# Reading a nanobody interface, swap by swap

The target is a bacterial polymerase beta nucleotidyltransferase domain-containing protein.

Target sequence: MEDKERVIDIEPRHEKILKEILEKYLSNKTVWAYGSRVKWTATKVSDLDLTVFGASEKQIYDAKEVFEESSLPFRVSLMAWEDMPEEFKDNIREKYVVLIP

Starting nanobody, numbered sequentially along the chain: QLQLVESGGGLVQAGGSMRLSCAASGTILGYYTGWHRQAPGKQRELVAKIAGGSTEYDDSVKGRFTISRDNTKNTVYLQMNSLKVEDTAVYYCAARGFLRSTPAYWGQGTQVTVSS

All structures and effects described here come from computation, and none has been measured in an experiment.

## Positions across the binder's CDR loops

The first mutant combines G to L at position 30, in CDR1, with R to Y at position 100, in CDR3, and is predicted to destabilize the complex greatly. In the starting design, binder G30 forms a backbone hydrogen bond with target V98, while binder R100 makes a salt bridge to target E23 and rests against target I100. The mutant has no reliable modelled pose, and neither swap can be blamed alone. The starting sequence remains the working design.

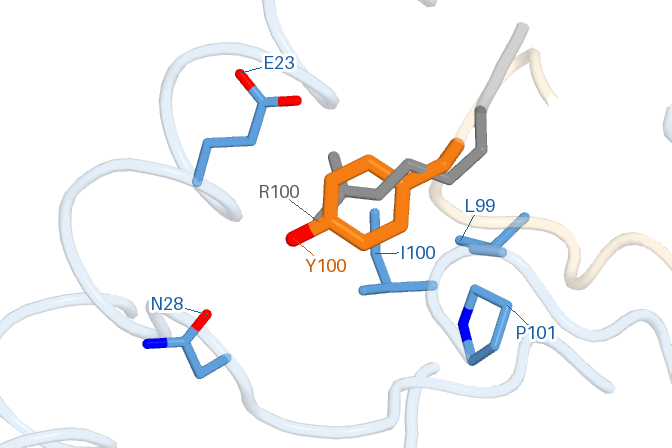
R to Y at position 100, overlaid on the earlier pose, with the old side chain gray, the new one orange and target residues, including E23 and I100, blue. Here and below, any dashes link polar atoms that lie close in one sampled model; the text goes by what most predictions agree on, which may be fewer bonds.

With A to G at position 104, in CDR3, predicted affinity falls sharply. Binder A104 lies against target P101. Glycine removes the methyl group and makes the backbone more flexible, and either change could explain why the binder can no longer be placed reliably.

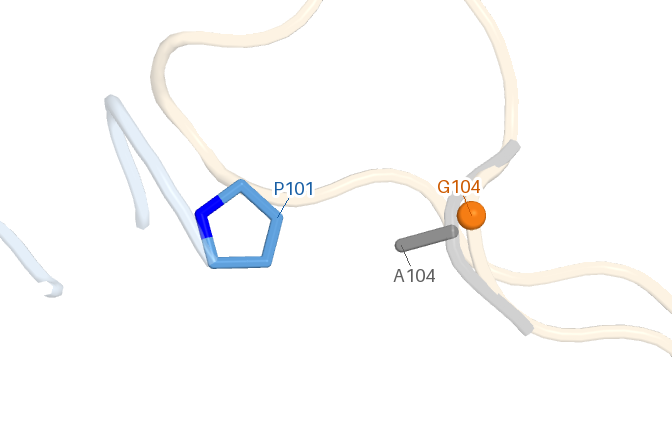
A to G at position 104, overlaid on the earlier pose beside target P101.

Pairing A to L at position 51, in CDR2, with A to P at position 104 has a strongly negative predicted effect. Binder A51 only grazes target V7. Leucine may be too large there, or proline may distort CDR3 beside target P101, but there is no dependable structure to consult.

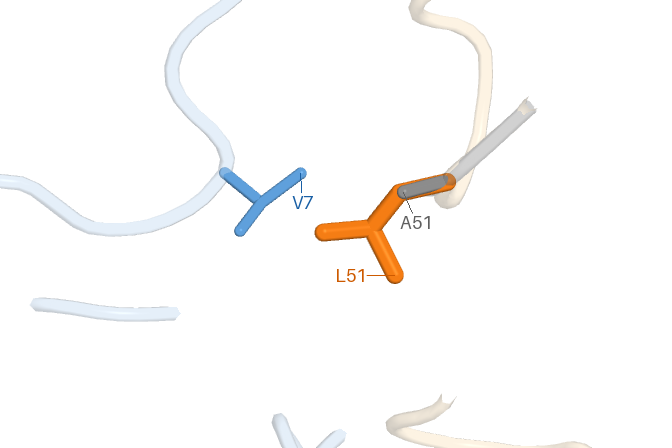
A to L at position 51, overlaid on the earlier pose near target V7.

The mutant with A to F at position 51 and G to E at position 97, in CDR3, is expected to be a much weaker binder. The original residues are small and make only glancing contact, binder A51 with target V7 and binder G97 with target V98, L99 and P101. No trustworthy pose emerges, perhaps because light contact does not guarantee spare room.

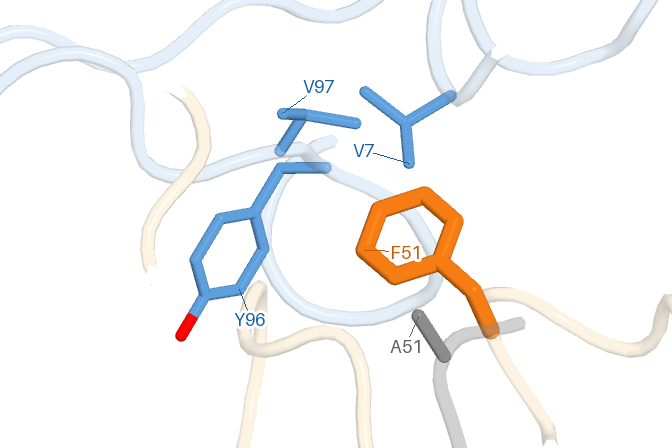
A to F at position 51, with target V7, Y96 and V97.

With Y to W at position 31, in CDR1, and R to H at position 100, the nanobody is predicted to bind worse. Binder W31 touches target V98 and P101, as the tyrosine does. Binder H100 trades the salt bridge with target E23 for a hydrogen bond and loses the packing against target I100. The shorter, mostly neutral histidine is a plausible cause, though the tryptophan may also carry a cost.

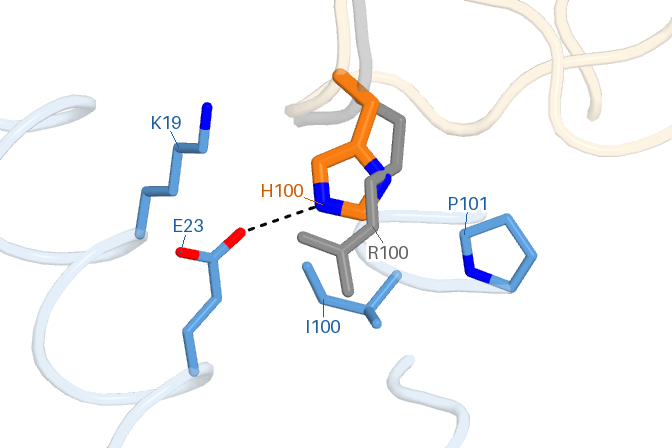
R to H at position 100, with target K19, E23, I100 and P101.

## Along the target strand around V98

Combining G to M at position 30 with L to D at position 99, in CDR3, makes predicted affinity fall steeply. Binder L99 nestles among target L18, K19, L99 and I100, and its backbone hydrogen-bonds to that of target L99. Both swaps thus alter residues that pair with the target strand. The mutant cannot be placed with confidence, and their separate costs are unknown.

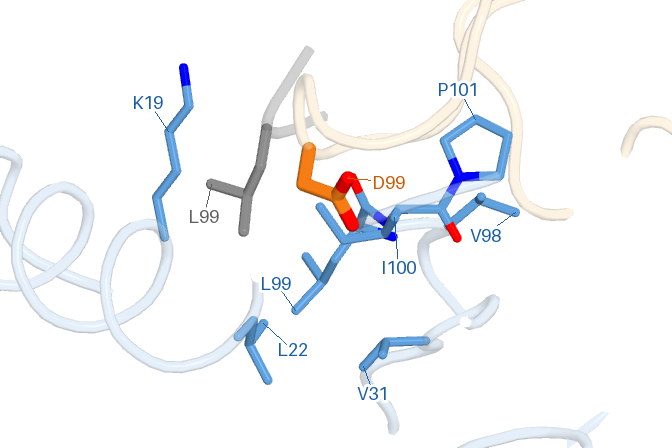
L to D at position 99, overlaid on the earlier pose near target K19, L22, L99 and I100.

On its own, G to K at position 97 is predicted to destabilize the complex severely. Binder G97 sits close to target V98, L99 and P101, and no credible pose remains with lysine. Since the earlier glutamate mutant also fares badly, limited space or a need for glycine's backbone freedom seems likelier than a preference for one charge.

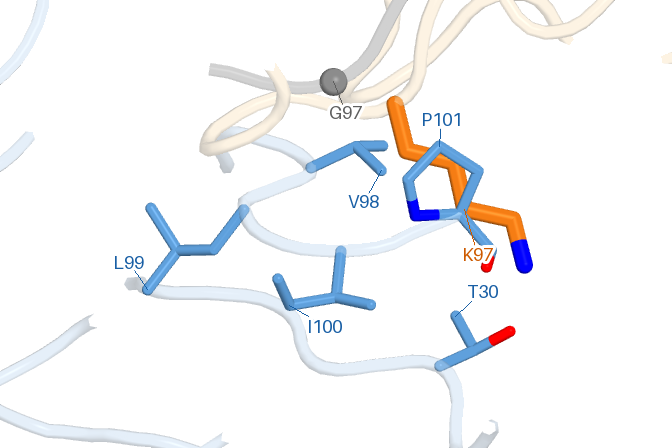
G to K at position 97, overlaid on the earlier pose beside target V98 through P101.

The single swap G to N at position 30 gives a mutant predicted to bind far worse. Asparagine could in principle keep the backbone bond to target V98, yet the modelled pose becomes unreliable. Even a modest side chain may keep the two backbones from approaching closely.

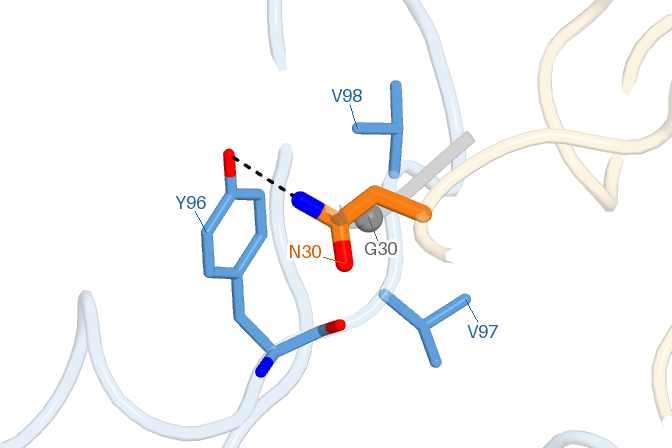
G to N at position 30, with target Y96, V97 and V98.

For R to L at position 100 together with A to Y at position 104, the predicted effect is strongly negative. Leucine cannot form arginine's salt bridge to target E23, and tyrosine puts a large ring where alanine meets target P101. Without a dependable pose, either explanation stays open.

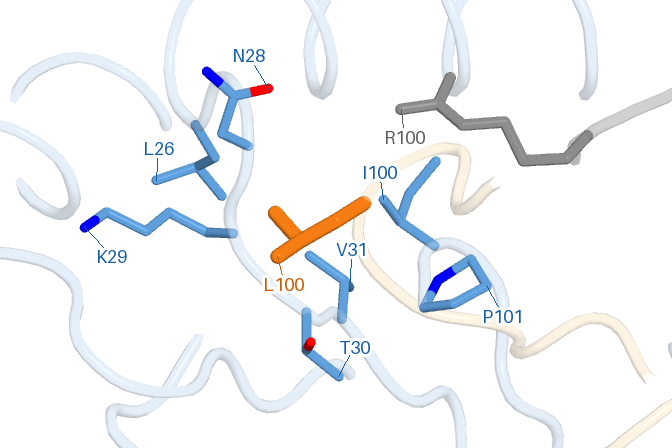
R to L at position 100, overlaid on the earlier pose near target N28, I100 and P101.

Swapping L to I at position 29, in CDR1, and R to S at position 100 leaves predicted affinity about the same. Binder I29 keeps leucine's contact with target Y96. Binder S100 only brushes target L99 and P101, so the salt bridge is gone, and binder F98 also loses its backbone bond to target L99. The contacts do not explain why these losses cost so little, but the salt bridge appears dispensable. Neither swap is kept.

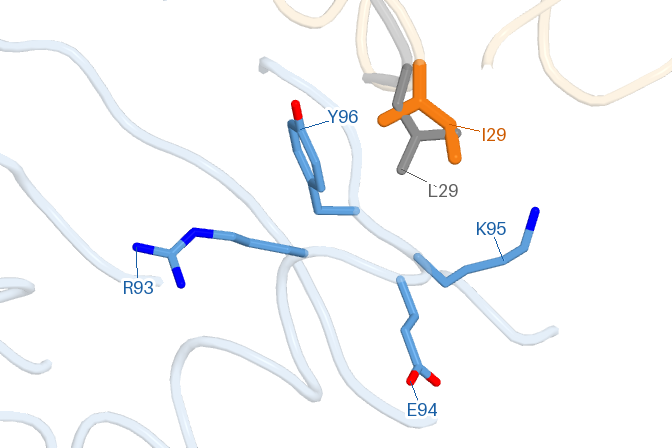
L to I at position 29, with target R93 through Y96.

## CDR2 and the target's N-terminal loop

With S to I at position 54, in CDR2, predicted affinity rises sharply. Binder S54 touches only target E5, whereas I54 lies along target E5, R6 and V7. The larger nonpolar side chain probably buries more surface, since even charged residues offer carbon atoms to pack against. This mutant becomes the working design.

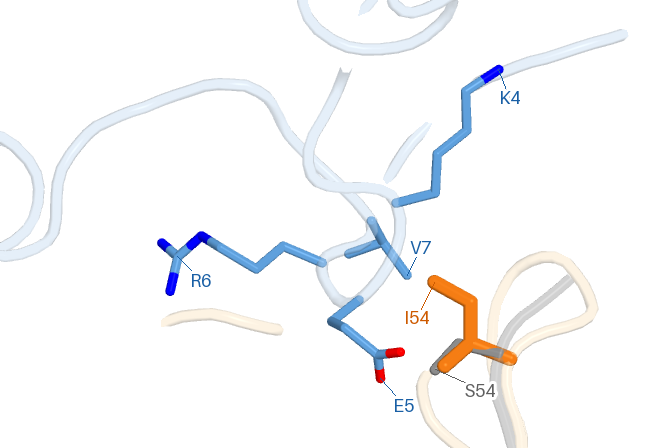
S to I at position 54, with target K4, E5, R6 and V7.

## CDR3 and CDR1 at the target's helix and strand

Made alone, L to D at position 99 is predicted to destabilize the complex greatly. In the working design, binder L99 contacts target L18, K19, L99 and I100, and its backbone hydrogen-bonds to target K19 and L99. Aspartate yields no convincing pose. Despite the nearby lysine, burying a charge among these mostly nonpolar groups is probably costly, and leucine stays.

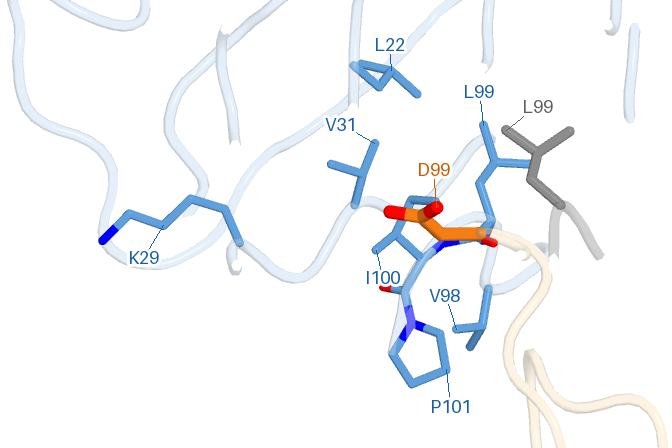
L to D at position 99, overlaid on the earlier pose near target L22, V98, L99 and I100.

The predicted effect of A to H at position 104 is roughly neutral. Histidine rests against target P101 as alanine does, while binder L29 loses a contact with target E94. Position 104 can therefore hold a ring, so size alone may not explain the earlier tyrosine mutant. The working design keeps alanine.

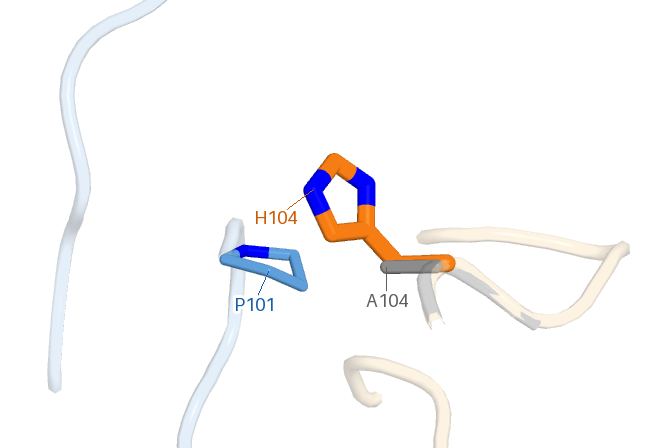
A to H at position 104, beside target P101.

The mutant carrying L to I at position 29 and F to W at position 98, in CDR3, is expected to be a much stronger binder. Binder F98 contacts target V7, I8, E15, V97 and L99. W98 gives up target V7 and V97 but reaches L18, K19 and L22 on the target helix, keeping its backbone bonds to target V98 and L99. Binder I29 retains target Y96 and loses E94.

The neighbors adjust too. Binder L99 exchanges packing with target L18 and L99 for L22 and E23, and loses its hydrogen bond to target K19, while binder Y105 gains contact with target P101. The larger indole ring plausibly fills the space between helix and strand better, although the tryptophan is not tested alone. Both swaps enter the working design.

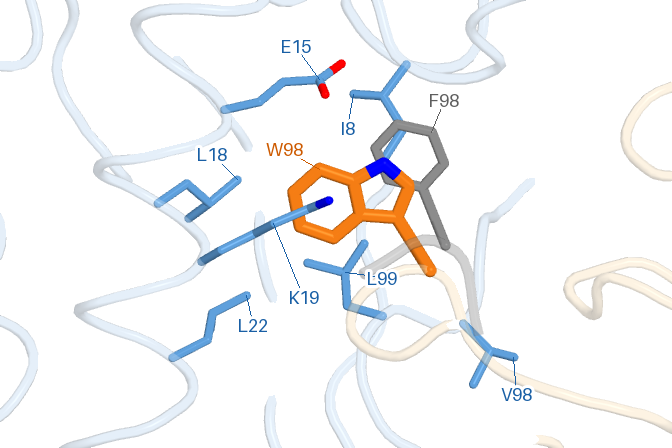
F to W at position 98, with target I8, E15, L18, K19, L22 and L99.

With I to S at position 54 and W to F at position 98, predicted affinity falls a long way. Binder I54, which by now lies against only target E5, gives way to a serine that scarcely reaches it. Binder F98 withdraws from target L18, K19 and L22, and binder L99 resumes its former contacts. Because I29 is still present, it cannot sustain the gains alone, but the two reversions are not separated. Neither is kept.

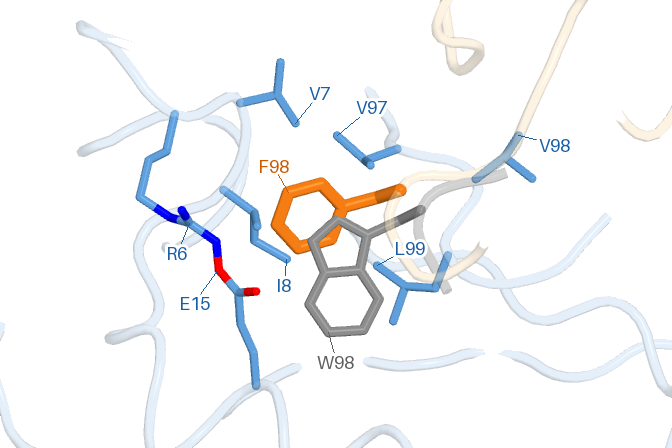
W to F at position 98, with target V7, I8, E15, V97 and L99.

A mutant with only G to M at position 30 is predicted to bind much worse. Binder G30 still pairs with the backbone of target V98, and methionine leaves no reliable pose. As with asparagine, a side chain seems not to fit this geometry, so glycine stays.

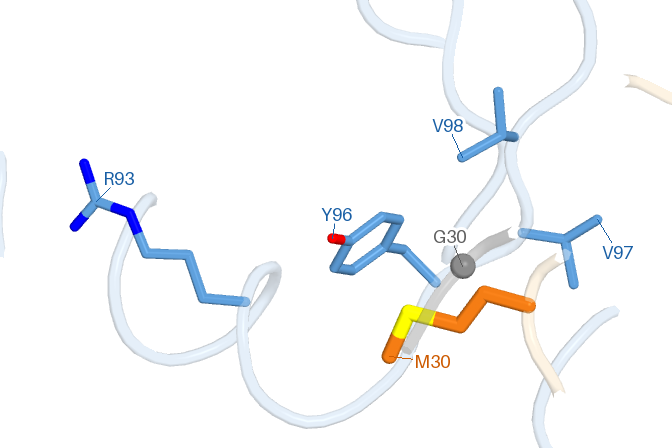
G to M at position 30, with target R93, Y96, V97 and V98.

## The interface as a whole

The best design carries L to I at position 29, S to I at position 54 and F to W at position 98. It is predicted to bind far better than the start, and its interface is modelled with confidence.

Final sequence: QLQLVESGGGLVQAGGSMRLSCAASGTIIGYYTGWHRQAPGKQRELVAKIAGGITEYDDSVKGRFTISRDNTKNTVYLQMNSLKVEDTAVYYCAARGWLRSTPAYWGQGTQVTVSS

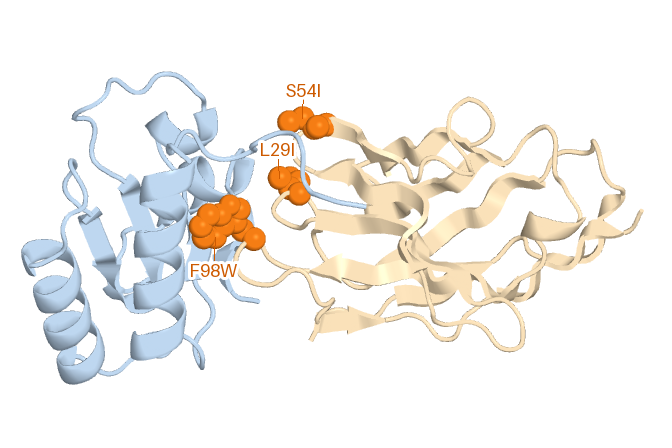
The final complex, with the target pale blue, the binder pale orange and the side chains that differ from the start as orange spheres.

The predictions favor a binder that pairs its backbone with the target strand at V98 and L99, through binder positions 30, 98 and 99, and sets hydrophobic side chains against the adjacent helix. The preferred combination has tryptophan at 98, leucine at 99 and a nonpolar isoleucine at 54 beside the target's N-terminal loop.

Around this core, binder I29 meets target Y96, binder Y32 meets target V7, and binder Y31, A104 and Y105 gather at target P101. Binder K49 and R96 form salt bridges with target D3, though no mutant tests their value.

The predictions argue against adding side chains at binder G30 or G97, placing aspartate at 99, or putting glycine at 104, where alanine or histidine serves. Bulk at 51 is suspect, but appears only alongside other swaps. Position 100 can apparently do without its salt bridge, although no mutant replacing the arginine is predicted to bind better.